The target was a Reelin domain-containing protein from Delphacidae.

Target sequence: MAVKFVLFGSLLCLSIVQRVHSFATGAPTGACQDLVPQHGVDGQKSASPYVIQPALTKIKPGGKTEIVIFAPKRQSFKGFIVQARVGEIPYGTFEPSSQYSLLDCSNGKRNTATHKNADEKQNVTLVWTAPAKLRESVKFTATVAKNGGEFWIAQKSVPVQIQ

Starting minibinder sequence: GEPEDEGDEEEELSWEEMQERIQRILRAASRGNRAEARRMLEEFDERAAPIIKRLLRAQERAQ

Computed backbone of the complex, before any changes:
Amino acid sequence: MAVKFVLFGSLLCLSIVQRVHSFATGAPTGACQDLVPQHGVDGQKSASPYVIQPALTKIKPGGKTEIVIFAPKRQSFKGFIVQARVGEIPYGTFEPSSQYSLLDCSNGKRNTATHKNADEKQNVTLVWTAPAKLRESVKFTATVAKNGGEFWIAQKSVPVQIQ
Amino acid sequence: GEPEDEGDEEEELSWEEMQERIQRILRAASRGNRAEARRMLEEFDERAAPIIKRLLRAQERAQ
Repeated sequence: MAVKFVLFGSLLCLSIVQRVHSFATGAPTGACQDLVPQHGVDGQKSASPYVIQPALTKIKPGGKTEIVIFAPKRQSFKGFIVQARVGEIPYGTFEPSSQYSLLDCSNGKRNTATHKNADEKQNVTLVWTAPAKLRESVKFTATVAKNGGEFWIAQKSVPVQIQ
Repeated sequence: GEPEDEGDEEEELSWEEMQERIQRILRAASRGNRAEARRMLEEFDERAAPIIKRLLRAQERAQ
């Protein structure tokens, strides 16, 4: 009598955890266009406590820059998704790293970086390579999530001029 | 009470304002004005300052 209901409860908990954790291992490709990690939950309206900062603001086509996403005070973050955009179109490629995962968005390859796990992070350093033929300014555009219910959507860096 | 800067006006800085301040530091350093960059870096607390120093080092490596 009592044994059966215990097993049932355990299975339900695993199922619920699986759905919540779909965000835990990185943003889905459904977030490619709007950078919204979980639809049905509004992004925060307050000023973002997080910064996305390129190390260089002028690079040549095919050139690289490091970018850091960080929480300057005691506020960590669990998740992020970032692209280098001209308007709404992502460009260039992020270098592979053990610190984040890559997505192929909008028919590009490795042009979107996202968290690999839901661990608390103080910062993430990424390396981005500009396309060989692009001569536009890009802005690194990132959604950073303190958790699944608290995120700041599509915040933009200073422009990086590719020339 | 805490002698730390919790609840400081700096917590109200927008993403754009933070990035612009950091960019000023990086530009000053790239132009060789290290004293100005260091002076501006003092406006950041002990958690943000190491990150900005990392950005400065990355900038130097790229040049």

All structures and binding outcomes described here were computed predictions, and none was measured experimentally.

## Design 1

The starting binder served as the first template. The mutation p.Leu26Ala shortened a helix 2 residue that rested against target Gln53. Predicted binding was weaker. The model could not place the binder with confidence, possibly because alanine was too short to cover Gln53 as leucine had.

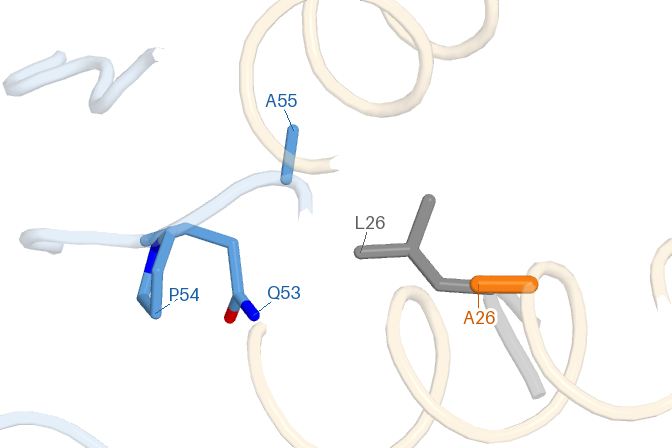
Binder p.Leu26Ala near target Gln53, Pro54 and Ala55, with the old side chain in gray, the new one in orange and target residues in blue. The close-ups each come from a single predicted structure, whose polar contacts are dashed; only those that persist from model to model count as bonds in the text.

## Design 2

In helix 4, p.Ala58Arg replaced a small residue lying against target Glu66. The mutation was predicted to impair binding, and no reliable complex emerged. Although arginine can pair with glutamate, it may have been too bulky for this close approach.

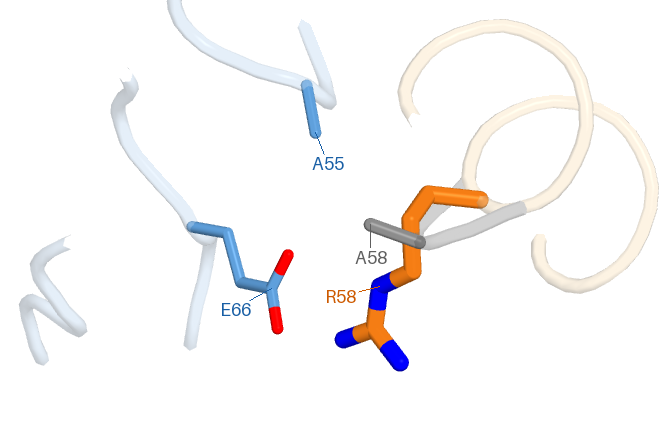
Binder p.Ala58Arg beside target Ala55 and Glu66.

## Design 3

The mutation p.Asp5Glu lengthened an acidic helix 1 residue that had no stable target contact. Predicted binding was essentially unchanged. Glu5 also stayed off the target, and although binder Trp15 gained contacts with target Pro49 and Pro72, the template was retained.

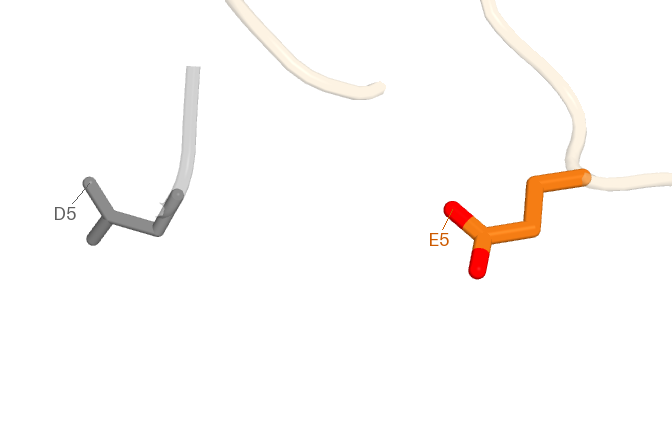
Binder p.Asp5Glu, with no target residue close enough to show.

## Design 4

This design combined p.Ile22Met, p.Arg47Val and p.Ala62Ile. In the template, helix 2 residue Ile22 touched target Gln53 and Phe70, loop residue Arg47 lay against the similarly charged target Arg74, and helix 4 residue Ala62 met target Leu56. The design was less likely to bind, by the model, and its position on the target was uncertain. Any relief of charge repulsion may have been outweighed by poorer packing, but no single mutation could be blamed.

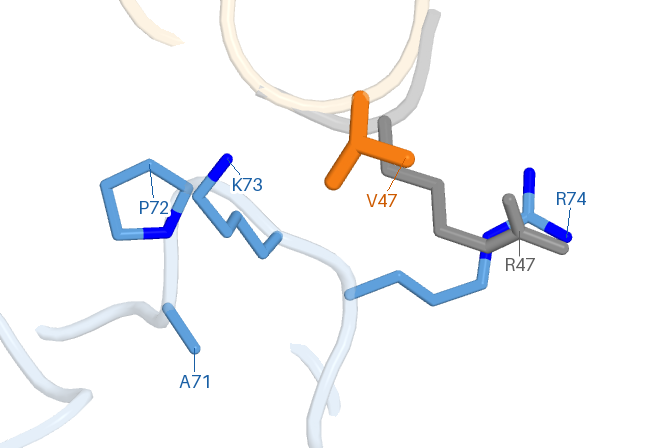
Binder p.Arg47Val near target Ala71, Pro72, Lys73 and Arg74.

## Design 5

With p.Asp5Thr, a small polar side chain replaced the helix 1 aspartate, which sat outside the interface. Predicted binding stayed about the same. Thr5 formed no lasting target contact either, suggesting that the charge here mattered little.

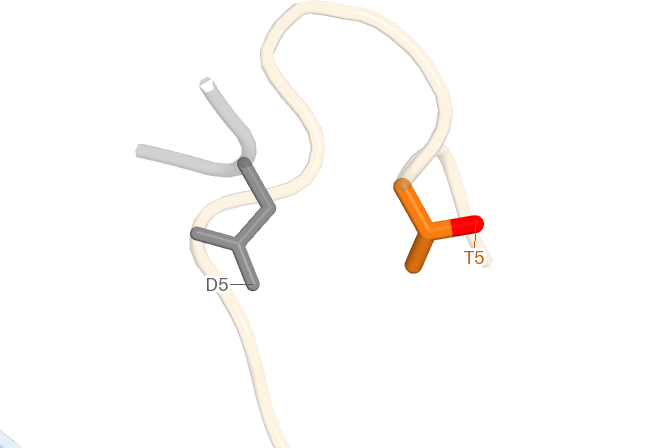
Binder p.Asp5Thr, with no target residue in range.

## Design 6

The mutation p.Ser14Asp added a negative charge at a loop position that only grazed target Ala47. It was predicted to have little effect on binding. Asp14 had no persistent contact, so the serine's marginal one appeared dispensable.

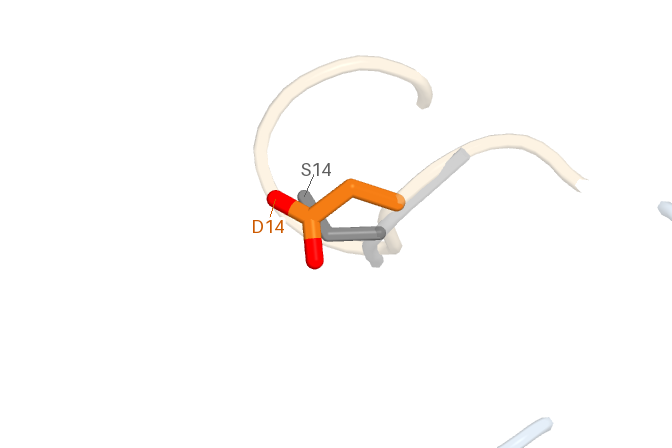
Binder p.Ser14Asp, with no target residue near enough to draw.

## Design 7

In helix 4, p.Gln59Glu exchanged an amide for a carboxylate at a residue touching target Leu56. The mutation was predicted to diminish binding, and the model settled on no dependable arrangement. Glutamate has nearly the same shape as glutamine, so the likely cause was its charge beside a nonpolar residue or its inability to donate a hydrogen bond.

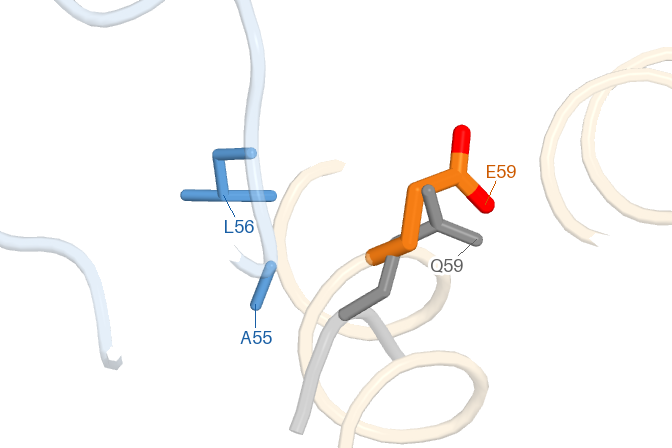
Binder p.Gln59Glu beside target Ala55 and Leu56.

## Design 8

The mutation p.Asp5Tyr put an aromatic ring in place of the helix 1 aspartate, which did not engage the target. Predicted binding was comparable to the template's. Tyr5 found no steady partner, and the similar results with glutamate and threonine suggested that this position was too remote to matter.

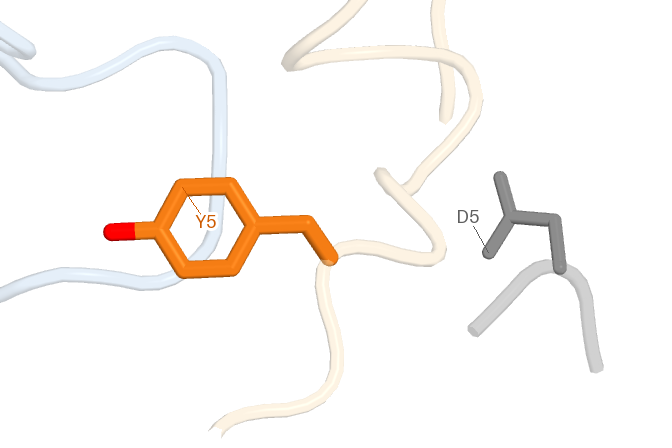
Binder p.Asp5Tyr, with no target residue nearby.

## Design 9

In helix 2, p.Ala29Gly removed a methyl group that made no consistent target contact. The mutation was predicted to improve binding, and this design became the template. Gly29 stayed clear of the target, while binder Trp15 gained contact with target Pro49 and binder Met18 with target Lys73. Added flexibility may have let the helix settle differently, although the contacts gave no direct explanation.

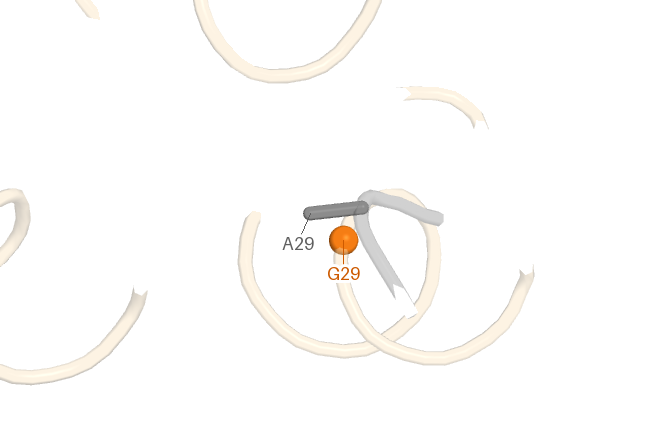
Binder p.Ala29Gly, with no target residue close enough to appear.

## Design 10

The mutation p.Gln59Leu replaced a helix 4 residue that, in the new template, touched target Leu56 and hydrogen-bonded to the backbone of target Ala55. Predicted binding was weaker. Leu59 kept the packing but lost the hydrogen bond, while binder Trp15 shifted from target Pro49 to Val51, which binder Met18 also reached. Neither leucine nor glutamate has a side-chain hydrogen-bond donor, which could explain why both fared worse than glutamine.

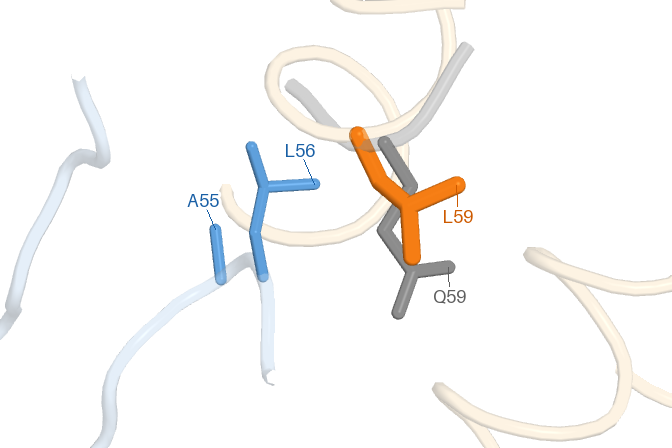
Binder p.Gln59Leu beside target Ala55 and Leu56.

## Design 11

The mutation p.Glu10Tyr altered a residue in the loop before helix 2 that had no regular contact with the target. It was predicted to boost binding greatly and was carried into the template. Tyr10 packed against target Pro72 and hydrogen-bonded to its backbone. The backbone of binder Glu11 also bonded to target Lys73, although binder Ile22 lost contact with target Phe70. Aromatic rings pack well against proline, and tyrosine probably anchored a previously loose segment to this target loop.

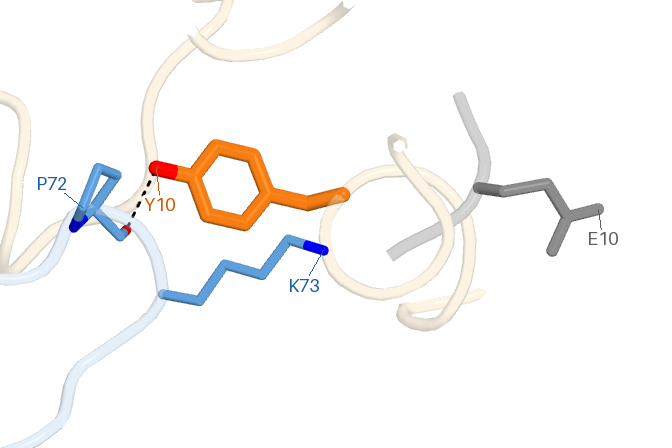
Binder p.Glu10Tyr beside target Pro72 and Lys73.

## Design 12

In helix 4, p.Leu55Ile changed the branching of a side chain seated among target Gln53, Ala55 and Val68. Predicted binding was much weaker. Ile55 touched the same residues, but the hydrogen bonds from binder Tyr10 and Glu11 to the target loop disappeared, as did the contact of binder Arg54 with target Thr125. Branching closer to the backbone may have shifted the helix enough to disturb distant contacts.

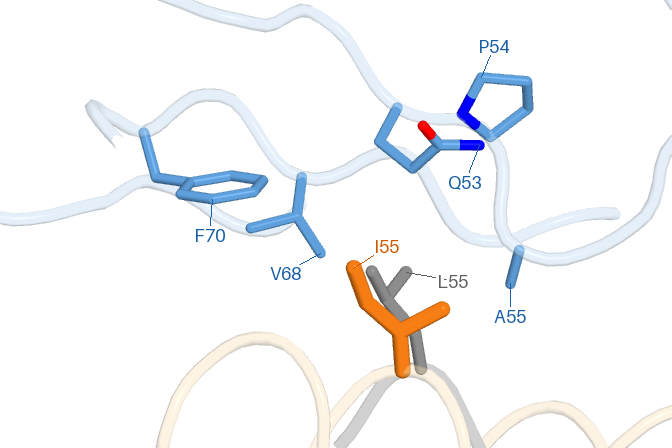
Binder p.Leu55Ile near target Gln53, Pro54, Ala55, Val68 and Phe70.

## Design 13

The mutation p.Arg47Gln neutralized the loop residue that lay against positively charged target Arg74. Predicted binding hardly changed, and the template was kept. Gln47 hydrogen-bonded to target Gln122 and to the backbone of target Ala71, Lys73 and Gln75. Binder Trp15 and Glu16 also gained contacts, but binder Tyr10 lost its hydrogen bond to target Pro72 and binder Ile22 left target Gln53. The gains and losses apparently cancelled out.

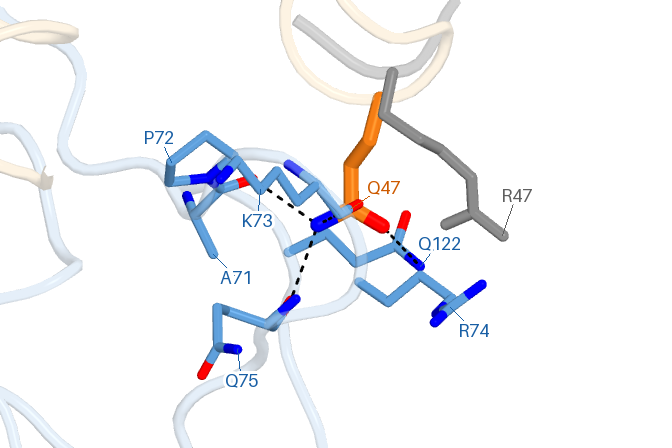
Binder p.Arg47Gln near target Ala71, Pro72, Lys73, Arg74, Gln75 and Gln122.

## Design 14

This design combined p.Met18Ile, p.Gln23Met and p.Arg54Gln. In helix 2, Met18 had touched target Pro72 and Lys73, and Gln23 had hydrogen-bonded to target Gln53. In helix 4, Arg54 had rested on target Thr125. The design was more likely to bind, by the model, and became the template.

Ile18 kept the methionine's contacts, Met23 packed against target Val158, and Gln54 hydrogen-bonded to target Thr125. Binder Gln19 took over the bond to target Gln53, and binder Arg47 gained contact with target Lys73 while easing away from the charge of target Arg74. Matching nonpolar with nonpolar and amide with hydroxyl plausibly helped, but the individual contributions were not separated.

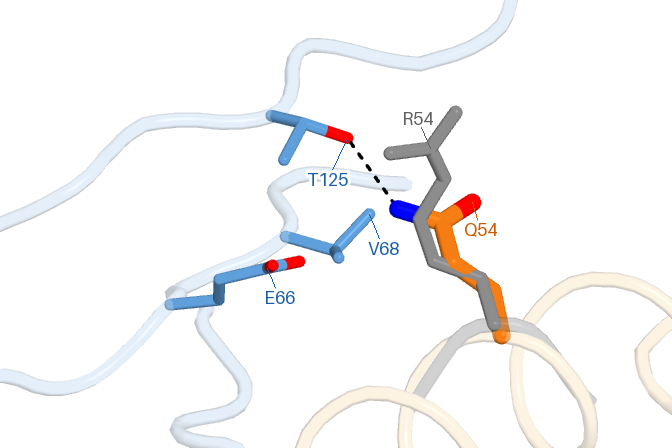
Binder p.Arg54Gln near target Glu66, Val68 and Thr125.

## Design 15

The mutation p.Ala48Gly removed the methyl group of a loop residue that sat against target Pro72. It was predicted to impair binding severely. Gly48 only brushed the proline, and binder Arg47 lost contact with target Lys73, although binder Trp15 gained packing and a hydrogen bond at target Ser48. Glycine may have loosened the binder's loop, since the lost packing alone seemed small for so large an effect.

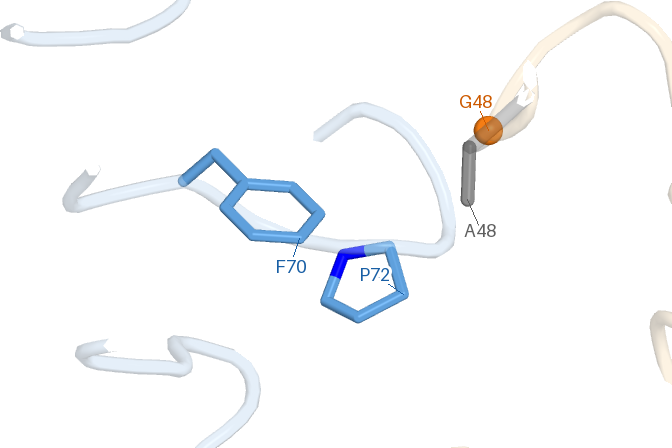
Binder p.Ala48Gly near target Phe70 and Pro72.

## Design 16

The mutations p.Ile22Gln, p.Ala48Leu and p.Ile51Arg were made together. Binder Ile22 had touched target Gln53, binder Ala48 had touched target Pro72, and helix 4 residue Ile51 had lain across target Val68, Phe70 and Asn123. Predicted binding was far weaker, and no convincing complex was obtained. Arginine on a largely nonpolar patch, crowding by leucine or the added polarity of glutamine could each have contributed.

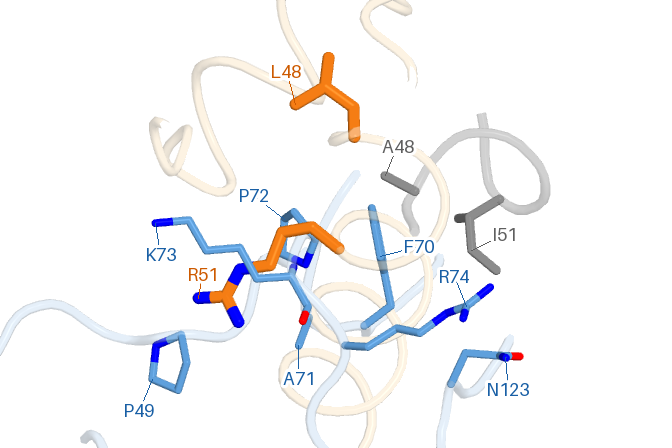
Binder p.Ile51Arg and p.Ala48Leu near target residues including Phe70, Pro72 and Asn123.

## Design 17

Early in helix 2, p.Trp15Ala removed a large ring that touched target Val51 and hydrogen-bonded to the backbone of target Tyr50. Predicted binding was stronger, and the mutation was retained. Ala15 packed against target Pro49 and Pro72. Binder Gln19 reached target Val51 and binder Ile22 regained target Phe70, while binder Ala48 lost contact with target Pro72. The smaller side chain probably let helix 2 sit closer to the target.

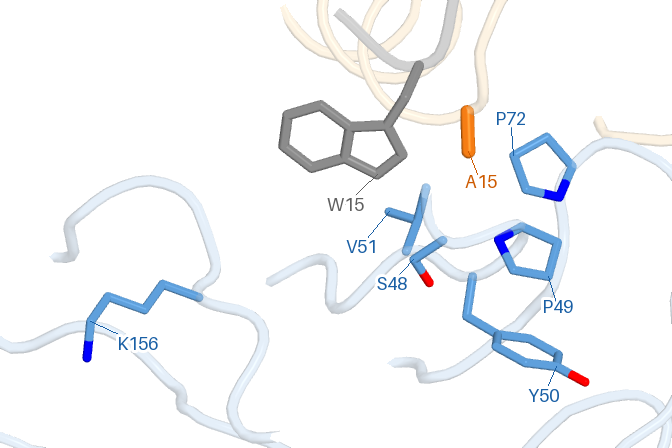
Binder p.Trp15Ala near target Ser48, Pro49, Tyr50, Val51, Pro72 and Lys156.

## Interface preferences

Design 17 was the best overall, with a confidently modelled interface and much stronger predicted binding than the starting binder. It carried p.Glu10Tyr, p.Trp15Ala, p.Met18Ile, p.Gln23Met, p.Ala29Gly and p.Arg54Gln.

Final sequence: GEPEDEGDEYEELSAEEIQERIMRILRAGSRGNRAEARRMLEEFDERAAPIIKQLLRAQERAQ

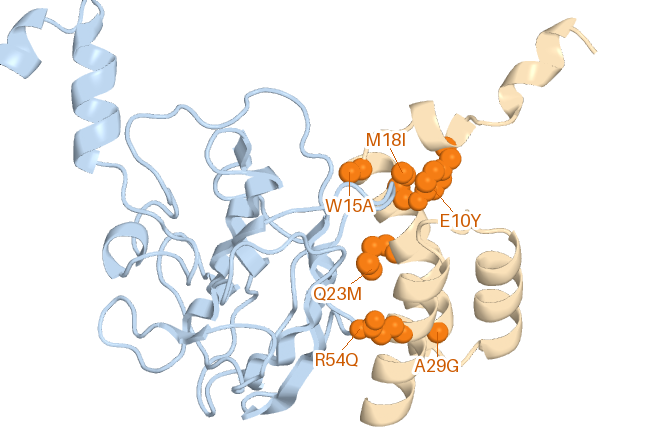
The final complex, with the target in pale blue, the binder in pale orange and side chains that differ from the start as orange spheres.

At the target's Pro72–Arg74 loop, the predictions favored tyrosine at binder position 10 and a small residue at 15, supported by nonpolar Ile18 and by backbone hydrogen bonds from binder Glu11, Leu13 and Glu46. On the target's strands, they favored leucine at binder position 26 against Gln53 and at 55 among Gln53, Ala55 and Val68. Binder Ile22 and Ile51 covered target Phe70, and binder Met23 met target Thr57 and Val158, although these nonpolar positions were never mutated singly.

The polar contacts favored were amides: binder Gln59 to the backbone of target Ala55 and, on less direct evidence, binder Gln19 to target Gln53 and binder Gln54 to target Thr125. Beside target Glu66, the model preferred a small Ala58, with binder Arg61 supplying the salt bridge. Binder Gly29 helped without touching the target, while positions 5, 14 and 47 tolerated the single mutations tried.

The predictions argued against shortening binder Leu26, changing the branching of Leu55, putting glycine at 48 or arginine at 58, and replacing the amide of Gln59.